Biochemist: A tryptophan sits on a strand of our target, a BC1872 family protein from an unclassified Paenibacillus, and we have a 92-residue minibinder to modify.

The target sequence is: MIEFNSGLTNIYELTRSNLLELIDNNEILSSRSHCRRFIQHFELWPHEKQNYYIAVEVMRWIPNSPDIGYFATQDKFVSMHSFKPSECIFSAFSVYEHILIENRTSLIPCTNKGGRCWALKFDDLVIETSKTAEMAICKSSIIINYILRTKCA

The starting binder is: DEDEEEDEEEIRKLLRQLGEALEDYRAKAARGGLSEAKLDLLRMRIRYVALRVAQVKGLPWSDDQLGKTIANLIEAFPEDADQLRAAARALQ

The two are predicted to dock like this:
């Protein structure tokens, strides 16, 4: 049922870097618009639900059960308590690495009318902002993931 | 005072995470084989945790004056000064 192969072979994992390098500004803009309402709802979810969604839908990990953890690969199990990307920067940075586009993505502190915030950028284009880097990463990963799923369709 | 206790616990957690981020960076940088982009990711994590400590403590902080931010952290956390100096060196 769940297939794991430690030297291969999730096609998504083999092609993710190539697909990420094909993303352009128009895809970011349209996908940002498409995902806007969902991200507004996501922001209001409790952290546990946010973390689960990112683990399963963005990282593509296989849940073992809702309160135990995930199989990231055949050889790697991640407990639910060790992966909290909405509130822990180490978890968030593993999500950032998952969606990293070399030389094009950056995480920048910023200031807006609500005070200091964090923005994840693609070239000169802001993907998402939030009061924490963790949430800026999570919200941006939803948009990038949508693009990746569209390219794999 | 419950808010102050929560902030101090968060700061202790963040200072532990800073040490972990530094050890990870140093080990991987010493081993070699990582691209500059991957090394920058590790530095960005160190940078973020240091800025977050300053933010929670209520110290002045700024990404474009990171050296001054870390100097303020050293004054506020003298028991962590060696770690904070190591962070400054990693981020240069």
């Amino acid at each position: 049922m769940i297939e794991f192969n430690s030297g291969l072979t999730n096609i998504y994992e083999l092609t993710r870097s190539n697909l990420l390098e094909l993303i352009d500004n128009n895809e970011i803009l349209s996908s940002r618009s498409h995902c806007r309402r969902f991200i507004q709802h996501f922001e209001l979810w409790p952290h546990e639900k946010q973390n689960y969604y990112i683990a399963v839908e963005v990282m593509r990990w296989i849940p073992n059960s809702p309160d135990i953890g995930y199989f990231a690969t055949q050889d790697k199990f991640v407990s639910m308590h060790s992966f909290k990307p909405s509130e822990c920067i180490f978890s968030a940075f593993s999500v950032y690495e998952h969606i990293l586009i070399e030389n094009r993505t950056s995480l920048i502190p910023c200031t807006n009318k609500g005070g200091r915030c964090w923005a994840l950028k693609f070239d000169d284009l802001v993907i998402e902002t939030s009061k924490t880097a963790e949430m800026a990463i999570c919200k941006s990963s939803i948009i990038i993931n949508y693009i990746l799923r569209t390219k794999c369709a | 005072d419950e808010d102050e206790e929560e902030d101090e616990e968060e700061i202790r957690k963040l200072l532990r995470q800073l040490g972990e981020a530094l050890e990870d960076y140093r080990a991987k940088a010493a081993r070699g084989g990582l691209s500059e982009a991957k090394l920058d990711l590790l530095r960005m994590r160190i940078r973020y945790v240091a800025l977050r400590v300053a933010q929670v403590k209520g110290l002045p902080w700024s990404d474009d004056q990171l050296g001054k931010t870390i100097a303020n952290l050293i004054e506020a956390f003298p028991e962590d000064a060696d770690q904070l100096r190591a962070a400054a060196r990693a981020l240069q």

Structural biologist: Every structure and binding outcome here is computed, and none is measured.

Biochemist: True or false: swapping the binder's Tyr48Arg and Ser62Gln together changes binding very little.

Structural biologist: False; predicted binding deteriorates. Position 48 is on helix 2 and 62 in a loop. Neither version docks convincingly, so contacts offer no explanation. The start remains the running best.

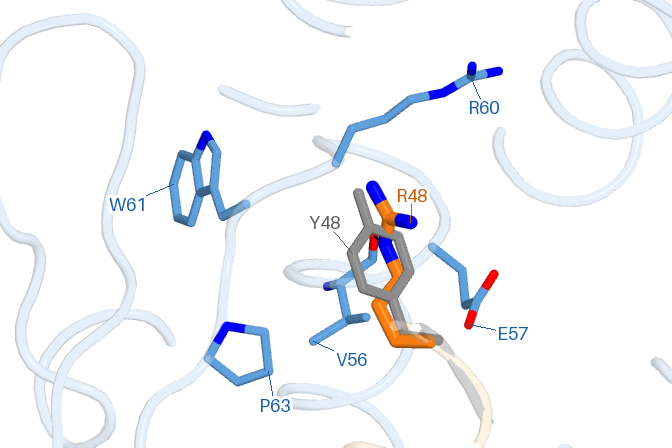
Tyr48Arg near target Glu57, Arg60 and Trp61, old binder overlaid on the new pose, with the old side chain gray, the new orange and target residues blue. Only one of the repeated predictions is pictured each time, with dashes for its possible hydrogen bonds; the text goes by what most predictions agree on, which may be fewer bonds.

Biochemist: Would you expect Asp63Leu to help?

Structural biologist: No, it should hinder engagement. This loop position loses its charge, but both placements are too uncertain to interpret. We keep the start.

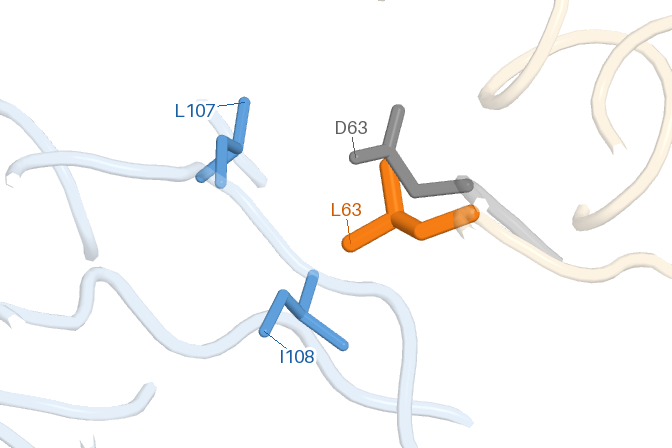
Asp63Leu near target Leu107 and Ile108, old binder overlaid on the new pose.

Biochemist: Is Met44Lys with Trp61His better, worse or the same?

Structural biologist: Better, by prediction, and a credible pose emerges. Lys44, on helix 2, forms a salt bridge with target Glu102 and hydrogen-bonds to the backbone of target Thr105, which methionine's side chain cannot do. In the loop, His61 rests against target Pro109. Either swap could matter, and both enter the running best.

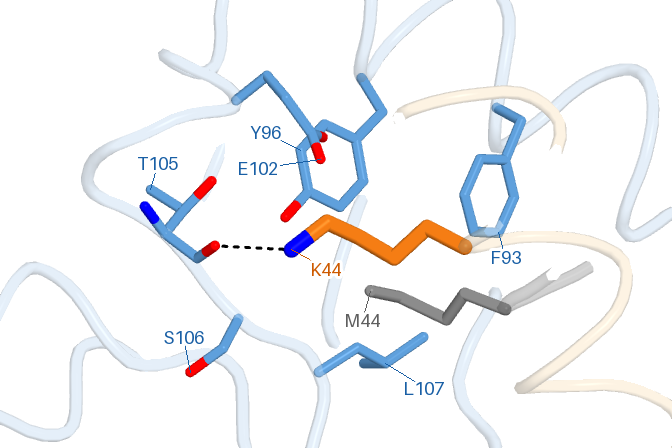
Met44Lys with target Tyr96, Glu102 and Thr105.

Biochemist: Your verdict on Leu41Met?

Structural biologist: Neither help nor hindrance in the model. Both side chains reach from helix 2 to the target's Phe93, Tyr96, Glu97 and Glu102, suggesting some freedom in hydrophobic shape. Leucine stays.

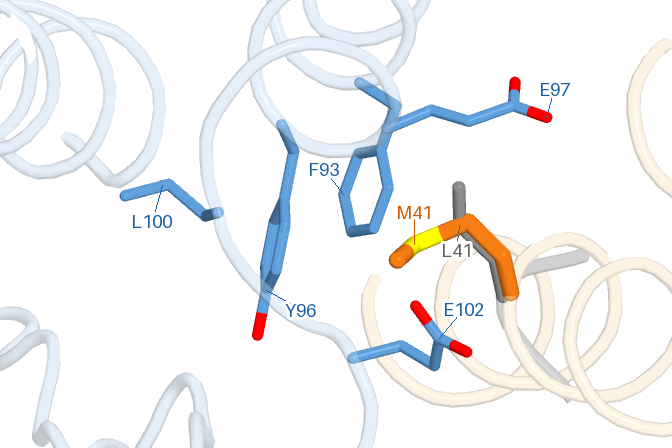
Leu41Met with target Phe93, Tyr96, Glu97 and Glu102.

Biochemist: How does Leu41Glu with Arg45Phe affect recognition?

Structural biologist: Predicted recognition suffers badly, and the pose becomes unreliable. Glu41 would bring negative charge beside the target's Glu97 and Glu102, while a rigid ring replaces the flexible Arg45 that lay against target Phe90 and Phe93. Repulsion or crowding could be responsible. We take neither.

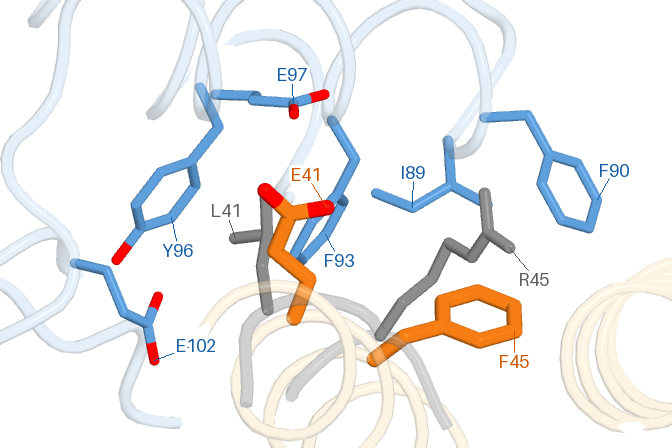
Leu41Glu and Arg45Phe overlaid on the earlier pose, with target Phe90, Phe93, Glu97 and Glu102.

Biochemist: Should Arg45Val with Gln55Trp bind worse than the running best?

Structural biologist: Yes, far worse by prediction, with no dependable placement. Valine may be too short to reach the target's phenylalanines. Further along helix 2, Gln55 had packed and hydrogen-bonded with target Arg116 and Trp118, where tryptophan may be too bulky. Both are dropped.

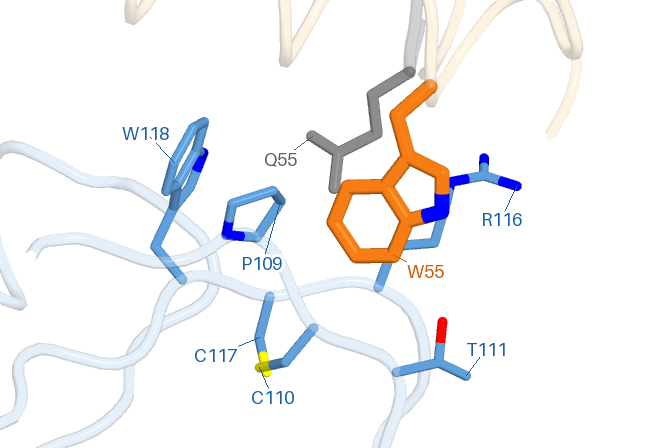
Gln55Trp with target Pro109, Arg116 and Trp118.

Biochemist: True or false: Lys38Pro with Tyr48Phe changes little.

Structural biologist: False; modelled binding deteriorates and the docking turns uncertain. Lys38 had a salt bridge to target Glu97, and proline may also distort helix 2. Tyr48 had nestled among target Ile89, Leu107, Trp118 and Ala133. Phenylalanine removes only its hydroxyl, but we cannot separate the effects and keep neither.

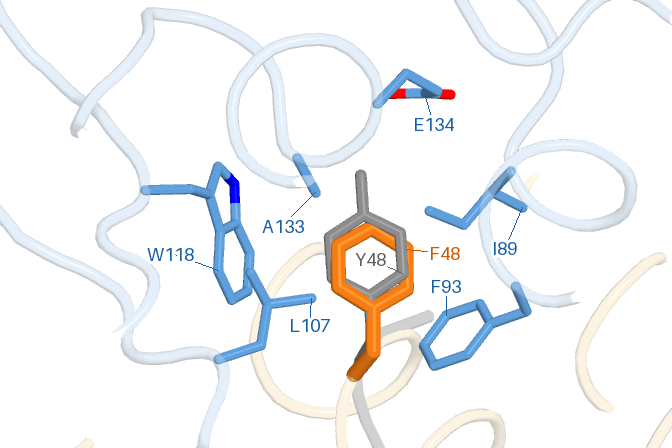
Tyr48Phe with target Ile89, Leu107, Trp118 and Ala133.

Biochemist: Would you expect Leu51Trp to help?

Structural biologist: No, it should greatly hinder engagement. Leu51, on helix 2, only grazes target Pro109 and Trp118, yet tryptophan leaves no trustworthy pose. Light contact apparently does not mean room for a large ring. Leucine stays.

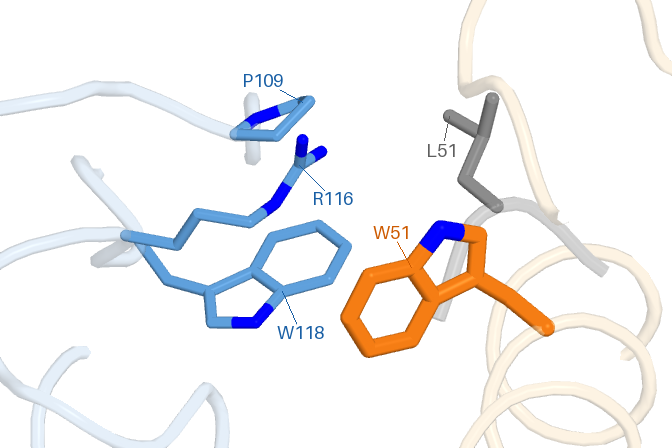
Leu51Trp with target Pro109, Arg116 and Trp118.

Biochemist: Is Gln17Val better, worse or the same?

Structural biologist: Much worse, as computed. Gln17 reaches from helix 1 to target Phe90, and with valine the model cannot settle on a placement. A short, branched side chain may lose that reach or suit the helix less well. We retain glutamine.

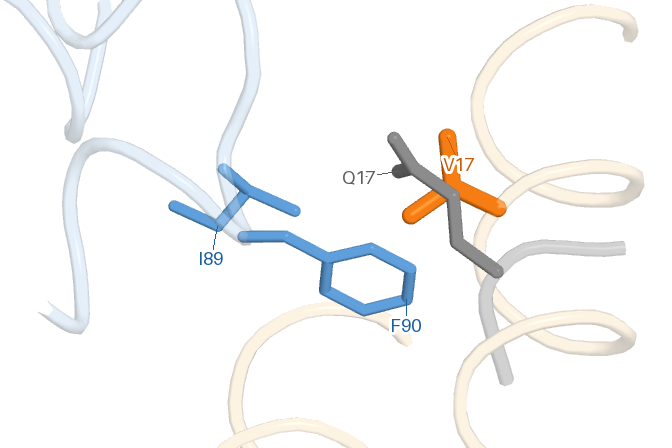
Gln17Val with target Ile89 and Phe90.

Biochemist: Your verdict on Asp40Asn?

Structural biologist: A predicted help. Both residues lie against target Glu102 from helix 2, so the likely benefit is removing a negative charge beside another while preserving shape. Asn40 joins the running best.

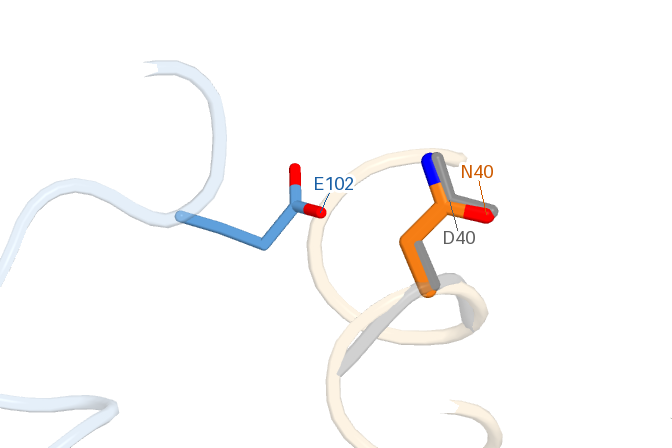
Asp40Asn with target Glu102.

Biochemist: What does Glu20Trp with His61Trp do to recognition?

Structural biologist: Modelled recognition suffers. Position 20, on helix 1, touches target Phe90 either way. Trp61 keeps target Pro109 and adds Arg116, but the binder's Gln55 loses its backbone hydrogen bond with Arg116 and its packing against target Trp118. The larger ring may disturb that corner, though it is not tested alone. Neither is kept.

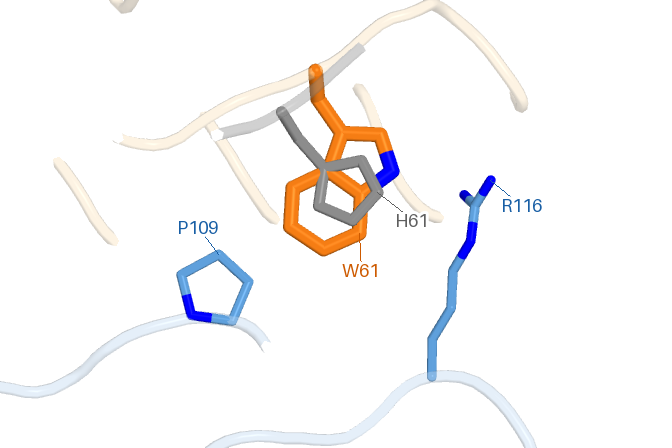
His61Trp with target Pro109 and Arg116.

Biochemist: Should Leu41Ile bind worse?

Structural biologist: No, it should bind about the same. Isoleucine gives up target Phe93, which the binder's Tyr48 picks up, and binder Lys44 loses its salt bridge to target Glu102. The changes seem to balance, and the running best stands.

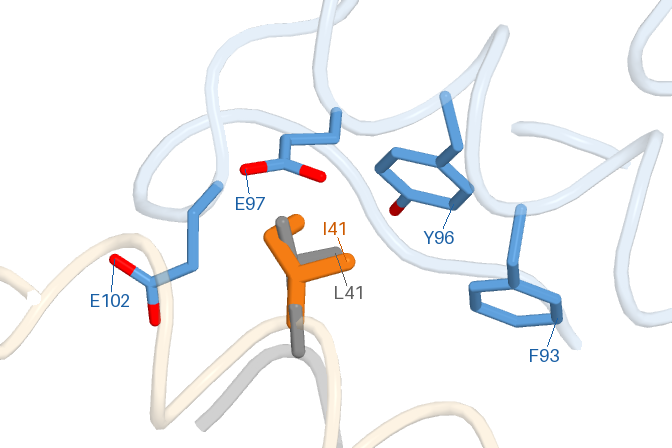
Leu41Ile with target Phe93, Tyr96, Glu97 and Glu102.

Biochemist: True or false: His61Phe with Asp63Trp changes little.

Structural biologist: False; predicted binding deteriorates sharply. His61 and Asp63 had rested on target Pro109 and Ile108 respectively, and the variant has no convincing pose. The loop may not accommodate these hydrophobic rings, so we leave it unchanged.

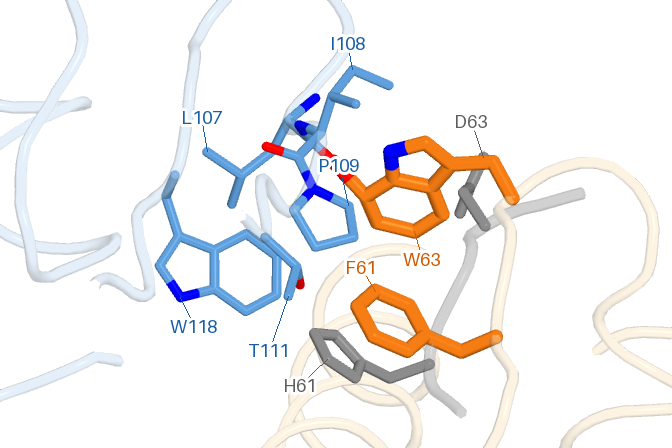
His61Phe and Asp63Trp with target Ile108, Pro109 and Trp118.

Biochemist: Would you expect Glu20Arg with Arg45Met to help?

Structural biologist: Yes, it should help. Position 20 still touches target Phe90, and 45 still touches Phe90 and Phe93. Unbranched, uncharged methionine plausibly suits those rings, though Arg20 may contribute. The gain comes despite lost contacts: binder Leu41's packing and Lys44's salt bridge with target Glu102, and Gln55's hydrogen bond to target Trp118. Both swaps carry forward.

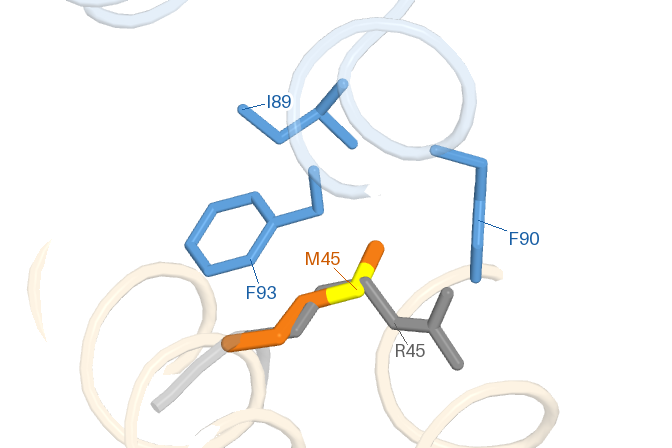
Arg45Met with target Ile89, Phe90 and Phe93.

Biochemist: Is Leu51Val with Gln55Glu better, worse or the same?

Structural biologist: Far worse in the prediction. Valine keeps target Trp118 but loses Pro109. Glu55 gains a salt bridge to target Arg116, while the backbone hydrogen bond goes. Binder Gln17 also slips from target Phe90 to Ile89, and Asp63 leaves target Ile108. The new charge pair apparently cannot compensate, and both swaps are discarded.

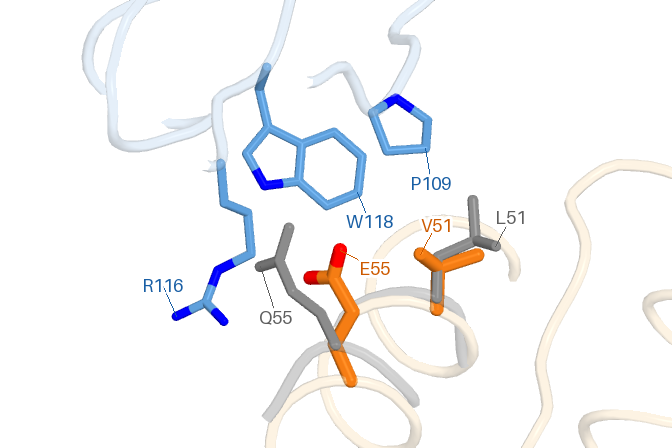
Leu51Val and Gln55Glu with target Pro109, Arg116 and Trp118.

Biochemist: Your verdict on Leu41Ile with Leu66Ile?

Structural biologist: A help, as modelled. Ile41 trades target Phe93 for Glu102. The binder's Asn40 gains a hydrogen bond to Glu102, while its Tyr48 and His61 gain packing on target Phe93 and Pro109. Position 66, on helix 3, makes no lasting target contact either way. Leu41Ile alone was neutral in an earlier background, so an indirect effect of Ile66 is possible but unproven. Both enter the running best.

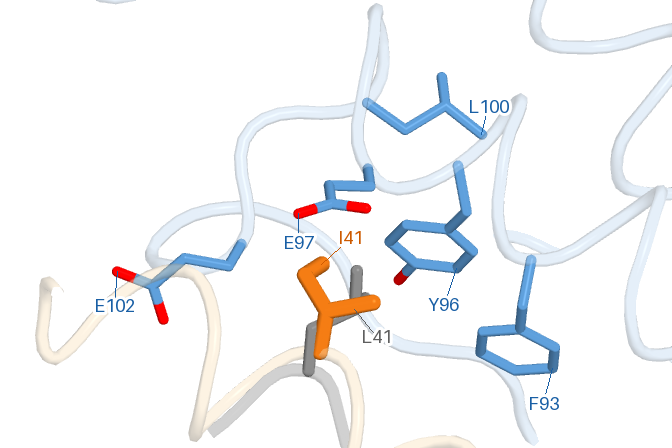
Leu41Ile with target Phe93, Tyr96, Glu97 and Glu102.

Biochemist: How does Arg20Met with Lys44Val affect recognition?

Structural biologist: Computed recognition suffers greatly. Met20 still meets target Phe90. Val44 retains target Phe93 and Tyr96 but loses lysine's hydrogen bonds to the Glu102 and Thr105 backbone. The bonds from binder Asn40 to target Glu102 and Gln55 to target Arg116 also vanish. That points toward position 44 without isolating it. We keep neither.

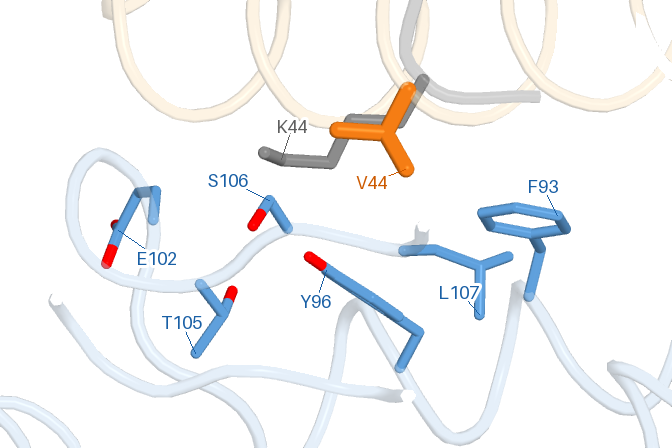
Lys44Val with target Phe93, Tyr96, Glu102 and Thr105.

Biochemist: Should Arg20Trp with Ala37Glu bind worse?

Structural biologist: No, about the same is expected, although the pose shifts. Position 20 and binder Gln17 leave target Phe90. Position 37, on helix 2, moves from target Glu102 to Glu97, and binder Asn40 loses its hydrogen bond. A new salt bridge from binder Asp7 to target Arg116 may offset this. The running best stands.

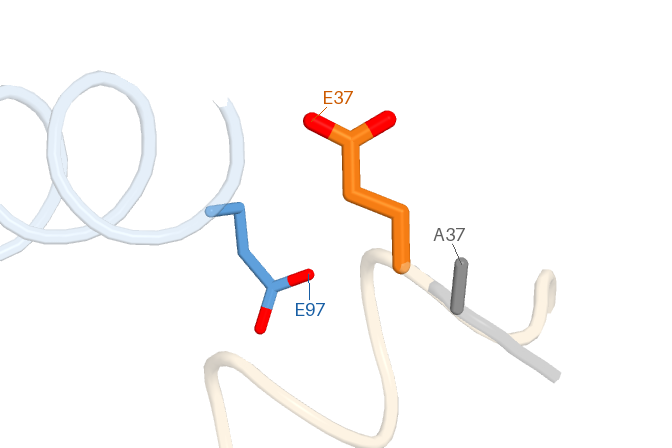
Ala37Glu with target Glu97, old binder overlaid on the new pose.

Biochemist: Which design comes out best overall?

Structural biologist: The one carrying Glu20Arg, Asp40Asn, Leu41Ile, Met44Lys, Arg45Met, Trp61His and Leu66Ile. It has a confidently modelled interface and is predicted to bind far better than the start.

Its sequence is: DEDEEEDEEEIRKLLRQLGRALEDYRAKAARGGLSEAKLNILRKMIRYVALRVAQVKGLPHSDDQIGKTIANLIEAFPEDADQLRAAARALQ

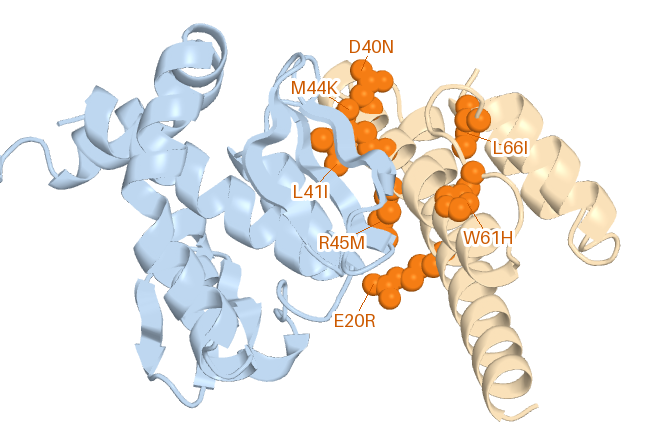
The final complex, target pale blue and binder pale orange, with side chains that differ from the start as orange spheres.

Biochemist: What does this target want from a binder?

Structural biologist: The predictions favor an interface carried by helix 2. Near target Glu102, they favor neutral Asn40 and a long Lys44 that reaches the target backbone. Position 41 accepts leucine, methionine or isoleucine. Met45 and Tyr48 cover the hydrophobic patch around target Ile89 and Phe93, while Leu51, Arg52 and Gln55 meet the strand surface around Trp118. At the edges, binder Gln17 and Arg20 lie against target Phe90, and His61 and Asp63 against target Pro109 and Ile108.

The clearest things to avoid are valine at 17, tryptophan at 51 and aspartate at 40. Paired swaps argue more tentatively against glutamate at 41, valine at 44 or 45, proline in helix 2, replacing Gln55, and large hydrophobic rings at 61 and 63.